Designing a minibinder against an FG-GAP repeat protein

Target sequence: MDGASQLGYDYFPALADLNWQINAVDDFNADGKPDLVWRNYASGDNAVWYMDNVTQLSYDYFPALGDVNWQITGTGDFNTDDKPDLLWRNGATGDNVVWYMDDTNRLGYEYFPVLPGENWRLVGR

Starting binder sequence: QKKRSFKENADLLLMVHYFMQRAVALQLKAKKYGEKYKEYIEKEFRFLREEAKKNPDMREVLKEIFKEENPFLYEELFLQ

Predicted starting complex, target first:
Amino acid sequence: MDGASQLGYDYFPALADLNWQINAVDDFNADGKPDLVWRNYASGDNAVWYMDNVTQLSYDYFPALGDVNWQITGTGDFNTDDKPDLLWRNGATGDNVVWYMDDTNRLGYEYFPVLPGENWRLVGR
Amino acid sequence: QKKRSFKENADLLLMVHYFMQRAVALQLKAKKYGEKYKEYIEKEFRFLREEAKKNPDMREVLKEIFKEENPFLYEELFLQ
């Protein structure tokens, strides 16, 4: 698959599926430029769109999370490897989870305690 | 032209892609409900045109993308 396969034909059919929502932006492929993180709230699928400024270069999927009550709420470097990690919150339970990421590879995860002020600060990304 | 920071580019990307998703959703509603909800659909297209005017950088990016990728939205949003 070349980096241009999304242009034209596939690009807009993916946008036409309204279950896909942009939930985060960060530099996932370490090129110094922001990339878009999408989640499908019907299927639980996740994807990253690698961007060169406003031009999409390519995309990739990362591990799905089928329970769609889990919402991506932000990014940050929580294991100090200088790579974006993902913050999740379950809208049904109030649980918080971090996924430690290396680009699209999930290295591990941890549940975080629900702390009123800190959880709200992370959601506002 | 001044080079955009990471944050400025991130904000622009979010605005552009959020707008595109709303515009594509409206296009699908227009196909499905055309004459039945004509006034609502026209009102929503007017809203999107006004939103695009608020950010010239976003507007120019959207024009470039839609001109090539979605001629219907290009015409509807930028050639009124």

The target is an FG-GAP repeat protein from Candidatus Venteria ishoeyi, or possibly one domain of it, and the binder is a helical miniprotein of 80 residues. The middle of the site is a hydrophobic surface formed by the target's strand residues Ile22, Val25, Leu36, Trp49 and Met51, together with Pro34 and Val54 from neighboring loops. Toward one end lie the target's Asp26, Asp27, Gly32 and Lys33. Toward the other is a short helix carrying Ala14, Leu15 and Ala16, followed by a loop with Asp17 and Leu18.

The starting binder lays its first helix along this surface. Its Phe6 sits at the Asp26 end, its Ala10, Leu13, Leu14 and His17 cover the middle, and its Met20, Gln21, Val24 and Ala25 reach the region of the short helix. The binder's third helix adds contacts through Val61, Phe66 and Glu69.

Every structure and every effect on binding described here is computed, not measured. Each round alters the best design so far, called the reference, and is compared with it.

1. The change N9W, in the binder's first helix, scores above the starting design. Asn9 touches only the target's Pro34, whereas Trp9 keeps that contact and extends to the loop residues Asn53 and Val54. A broad indole ring can cover nonpolar surface that a short amide cannot reach, which probably accounts for the gain. The Trp9 design becomes the reference.

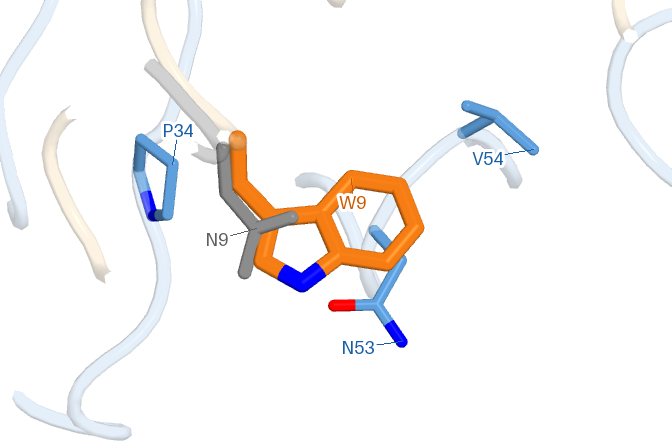
N9W beside target Pro34, Asn53 and Val54, with the old side chain in gray, the new one in orange and the target's residues in blue. Dashes in these pictures mark polar contacts in a single prediction; the discussion ignores those that don't recur across predictions.

2. Two neighbors in the first helix change together, L13I and L14R, and the result scores above the reference. Ile13 retains the leucine's contacts with target Pro34, Met51, Asn53 and Val54 and adds Val25 and Leu36. Arg14 lies against target Ile22 and Val25, as Leu14 does, and also forms a hydrogen bond to the backbone of Ile22. Arginine can serve at the edge of a hydrophobic patch because its stem is nonpolar and its tip donates hydrogen bonds. Either change could be responsible, and both are carried forward.

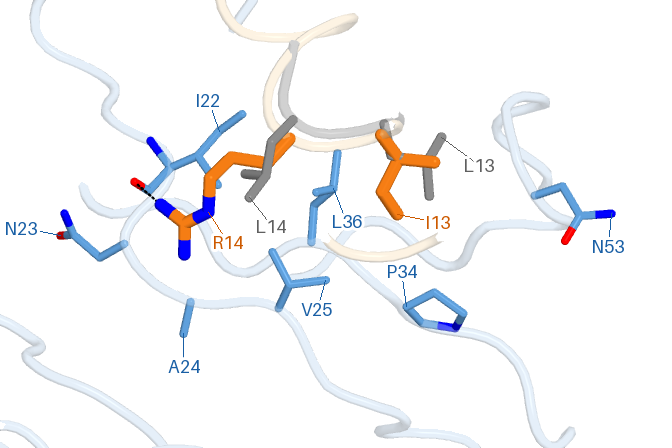
L13I and L14R with target Ile22, Val25, Pro34, Leu36 and nearby residues.

3. This round pairs M20I in the first helix with E69Y in the third, and it scores far below the reference. Met20 reaches the target's Tyr9, Tyr11 and Leu15, but the shorter, branched Ile20 meets only Leu15. Tyr69 keeps the glutamate's contact with target Tyr9 and adds Asp10. Farther away, binder Arg14 loses its hydrogen bond to the target backbone, which suggests that the whole helix sits differently. The loss cannot be assigned to one change, and neither is kept.

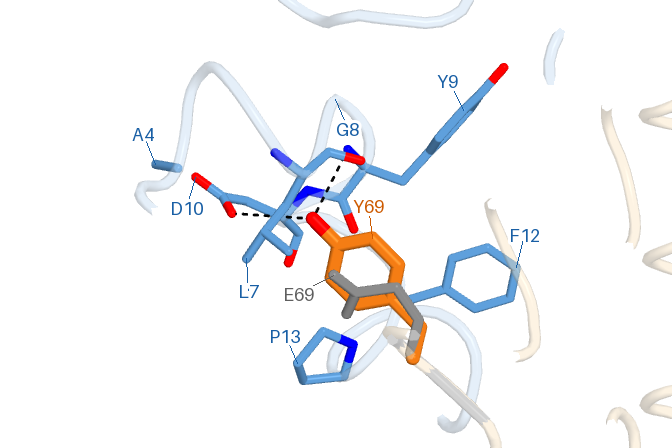
E69Y near target Leu7, Tyr9, Asp10 and Phe12, with the old binder laid onto the new pose.

4. With V24K in the first helix and E69K in the third, the design falls far below the reference. Before the changes, Val24 rests against target Leu7 and Ala16, and Glu69 against Tyr9. Afterward the binder cannot be placed reliably on the target, so there are no new contacts to read. A charged lysine may be unwelcome among the valine's nonpolar partners, though the charge reversal at position 69 could also matter. The reference stands.

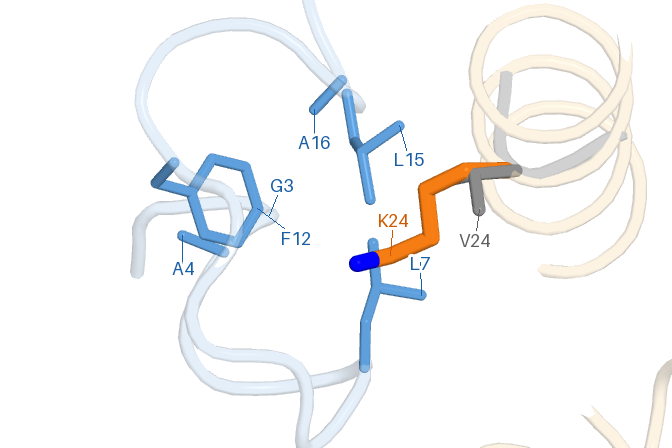
V24K near target Leu7, Phe12, Leu15 and Ala16, with the variant laid onto the earlier design's pose.

5. On its own, I13E scores far below the reference. Binder Ile13 occupies the center of the hydrophobic surface, among target Val25, Pro34, Leu36, Met51 and Val54, and with glutamate there the prediction finds no dependable arrangement of the complex. The likely cause is the cost of stripping water from a carboxylate and burying it among side chains that cannot compensate for its charge. Isoleucine stays.

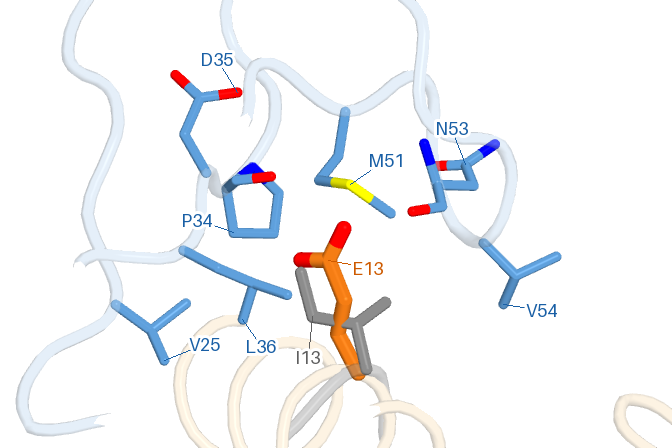
I13E among target Val25, Pro34, Leu36, Met51 and Val54, with the variant superimposed on the earlier design's pose.

6. One helical turn along, H17Y lifts the design above the reference. His17 contacts target Tyr11, Leu36 and Trp49. Tyr17 gives up Tyr11, keeps Leu36 and Trp49, adds Met51 and forms a hydrogen bond to the backbone of Val54. Tyrosine seems to suit this spot in two ways, with a ring that covers hydrophobic side chains and a hydroxyl that reaches the main chain beyond them. This design is the new reference.

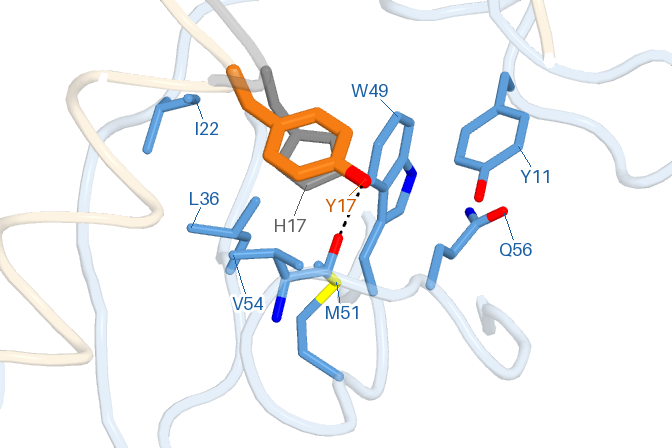
H17Y with target Tyr11, Leu36, Trp49, Met51 and Val54.

7. At the same position, Y17W scores about level with the reference. Trp17 preserves the tyrosine's contacts with target Leu36, Trp49 and Met51, still bonds to the Val54 backbone, and also touches Leu15. Elsewhere, small packing gains come with losses: binder Met20 leaves target Leu15, and binder Gln21 loses its bond to the Ala14 backbone. Either large aromatic residue with a hydrogen bond donor appears able to do the job. The reference keeps Tyr17.

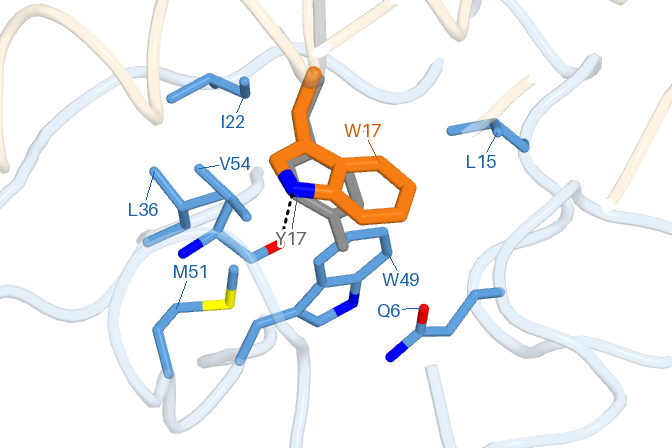
Y17W with target Leu15, Leu36, Trp49, Met51 and Val54.

8. Combining Y17G with N70D, in a loop of the binder, gives a design that scores below the reference. Lacking a side chain, Gly17 only grazes the surface that tyrosine covers and makes no bond to target Val54. Asn70 has no lasting contact, while Asp70 meets target Tyr9 and hydrogen bonds to Tyr11. Binder Tyr18 also picks up a bond to the target's Ile22 backbone. These additions plausibly fail to repay the missing ring and glycine's tendency to loosen a helix, although the two changes are not tested apart. Both are dropped.

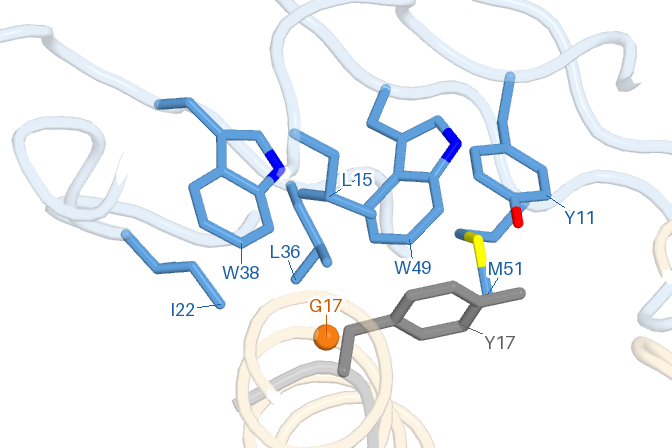
Y17G with target Ile22, Leu36, Trp38, Trp49 and Met51.

9. The changes F6H and Q21R, toward opposite ends of the first helix, together score far below the reference. Phe6 normally lies along target Asp26, Asp27, Gly32, Lys33 and Pro34. Gln21 nestles against target Leu15 and Leu18 and hydrogen bonds to the backbone of Ala14, Asp17 and Trp20. The variant has no trustworthy placement to compare with this. Histidine is smaller and more polar than phenylalanine, and arginine is longer than glutamine with a side chain that cannot accept hydrogen bonds, so either end may be disturbed. Neither change is retained.

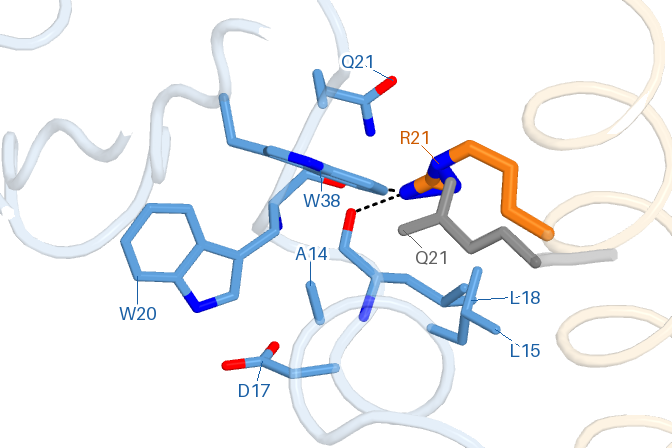
Q21R in the binder, with target Ala14, Leu15, Asp17, Leu18 and Trp20.

10. Making W9S and R14L together puts the design far below the reference. Ser9 touches target Pro34 but not Asn53 or Val54, which the tryptophan reaches. Leu14 keeps target Val25 but loses the arginine's packing and backbone bond at Ile22, a residue that binder Tyr18 now touches. Round 1 suggests that removing the tryptophan explains at least part of the drop, while the share due to position 14 is unknown. Trp9 and Arg14 remain.

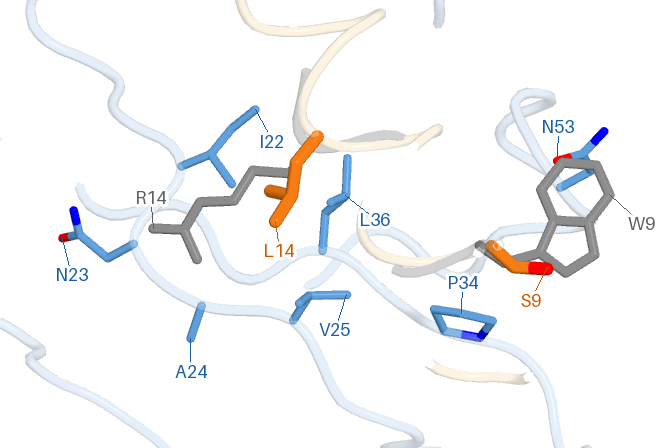
R14L and W9S with target Ile22, Val25, Pro34 and Asn53.

11. The single change Q21V scores far below the reference. Val21 makes nonpolar contact with target Leu15 and Trp38, but it loses Leu18 and all of the glutamine's hydrogen bonds to the backbone of Ala14, Asp17 and Trp20. Main-chain groups covered by a binder still need polar partners, and valine's side chain offers none. This is probably why a more hydrophobic residue does so poorly here, and Gln21 is kept.

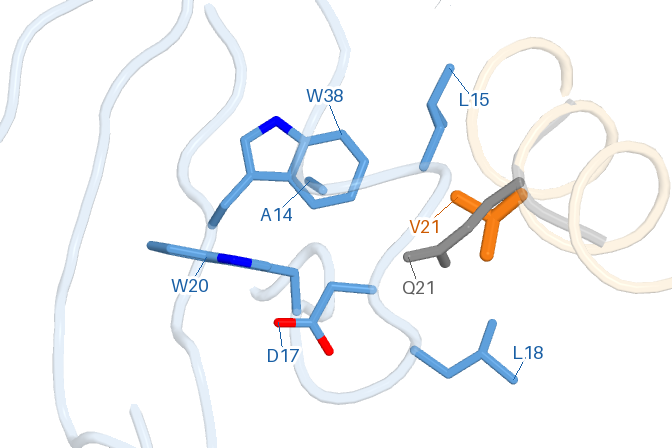
Q21V with target Ala14, Leu15, Asp17, Leu18, Trp20 and Trp38.

12. When R14H is combined with E69L, the design scores about the same as the reference. His14 still lies against target Ile22 and Val25 but lacks the arginine's backbone bond. Glu69, which in this reference only brushes target Ala4, Ser5 and Leu7, gives way to a leucine that contacts Val54. Binder Val24 and Ala25 gain contact with target Ala16, and binder Gln21 loses its bond to Ala14. The arginine's hydrogen bond may be dispensable, or the added packing may offset its loss. The reference is unchanged.

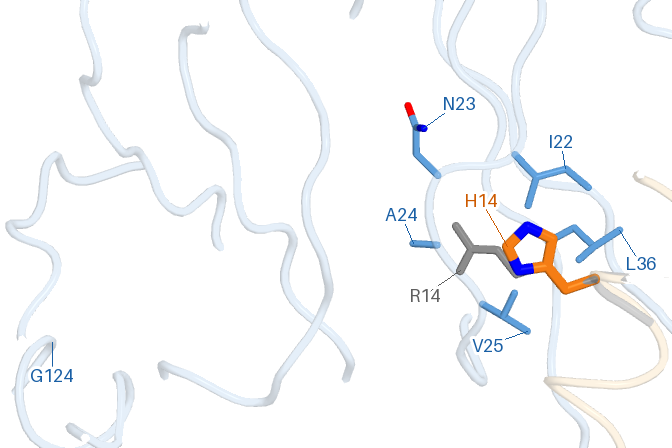
R14H with target Ile22, Asn23, Ala24, Val25 and Leu36.

13. In the third helix, E68Y scores on a par with the reference. Neither Glu68 nor Tyr68 holds a consistent contact with the target. An aromatic ring presumably adds little when it has no surface to cover, and the change is not adopted.

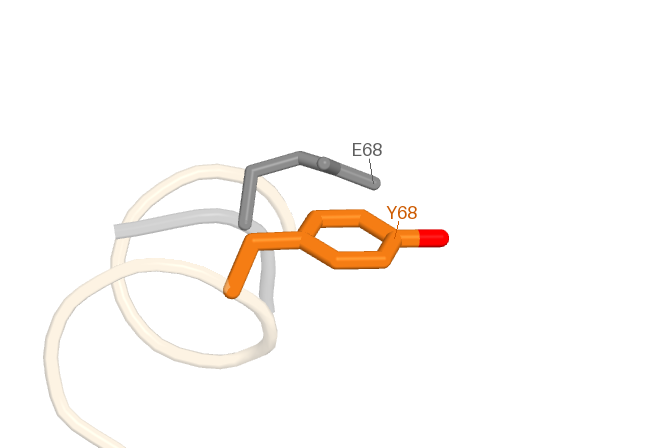
E68Y, with no target residue close enough to be drawn.

14. Near the start of the first helix, F6L lands far below the reference. Leu6 still touches target Lys33 and Pro34, but no longer reaches Asp26, Asp27 or Gly32 as Phe6 does. Binder Ile13 also trades its contact with target Met51 for one with Asn53. Since leucine and phenylalanine are both hydrophobic, the difference probably lies in size and shape: a flat ring can lie along the backbone and the carbon atoms of otherwise polar residues. Phe6 stays.

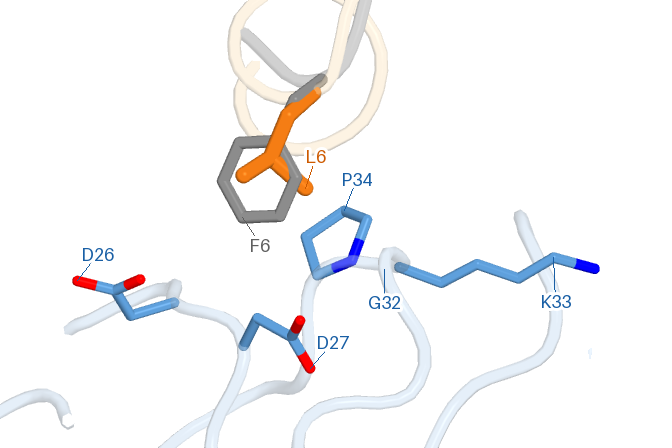
F6L with target Asp26, Asp27, Gly32, Lys33 and Pro34.

15. The charge reversal E68K leaves the design roughly even with the reference. Like the glutamate, Lys68 has no steady partner on the target, and the only difference in contacts is that binder Val24 gains target Ala16. Together with round 13, this suggests that position 68 lies outside the interface, where even a positive charge gains nothing from the target's overall acidity. Glu68 is retained.

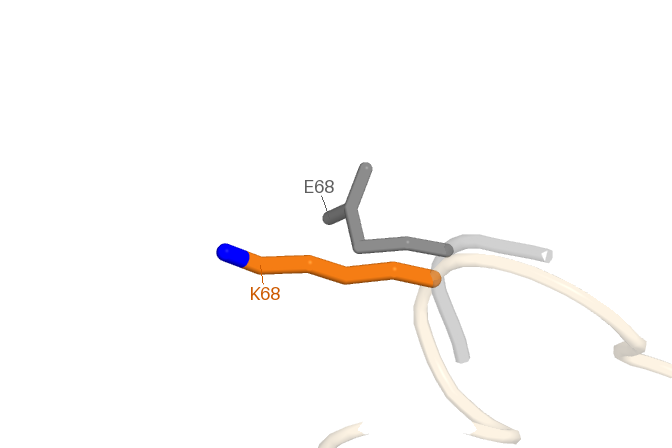
E68K, with no target residue near enough to appear.

16. Back in the first helix, M20L scores about level with the reference. Met20 and Leu20 both rest on target Leu15. Binder Ala25 gains a contact with target Ala16, while binder Gln21 loses its bond to the Ala14 backbone. Leucine appears to be an adequate substitute at this modest hydrophobic contact. That does not settle the role of isoleucine in round 3, which involves a second change and an earlier reference. Met20 remains.

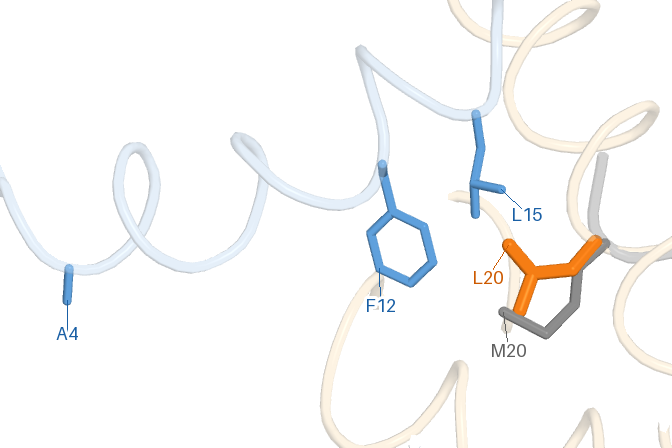
M20L with target Ala4, Phe12 and Leu15.

The best design overall is the one from round 6. It carries N9W, L13I, L14R and H17Y, scores far above the starting design, and has a confidently predicted interface.

Final binder sequence: QKKRSFKEWADLIRMVYYFMQRAVALQLKAKKYGEKYKEYIEKEFRFLREEAKKNPDMREVLKEIFKEENPFLYEELFLQ

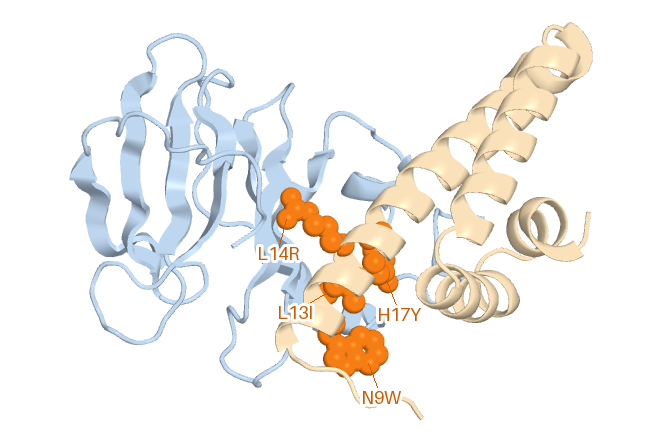
The whole final complex, with the target in pale blue, the binder in pale orange and the side chains that differ from the start as orange spheres.

For this target, the predictions favor a binder whose first helix carries the interface, combining hydrophobic packing with hydrogen bonds to the target's backbone. At one end they favor aromatic rings: phenylalanine at binder position 6, against the target's Asp26, Asp27 and Gly32 to Pro34, and tryptophan at position 9, spanning Pro34, Asn53 and Val54. In the middle they favor an aliphatic residue such as isoleucine at position 13, and tyrosine or tryptophan at position 17 to cover target Leu36, Trp49 and Met51 and bond to the Val54 backbone. At the other end they favor glutamine at position 21, whose amide pairs with the target's main chain.

There is more freedom at binder position 20, which takes methionine or leucine, and perhaps at position 14, where histidine matches arginine when accompanied by E69L. Position 68 is indifferent to the changes tried. To preserve predicted binding, avoid glutamate at position 13, a smaller aliphatic side chain at position 6 and a small nonpolar one at position 21. Very small residues at positions 9 and 17 and lysine at position 24 also look unfavorable, though that evidence comes from paired changes.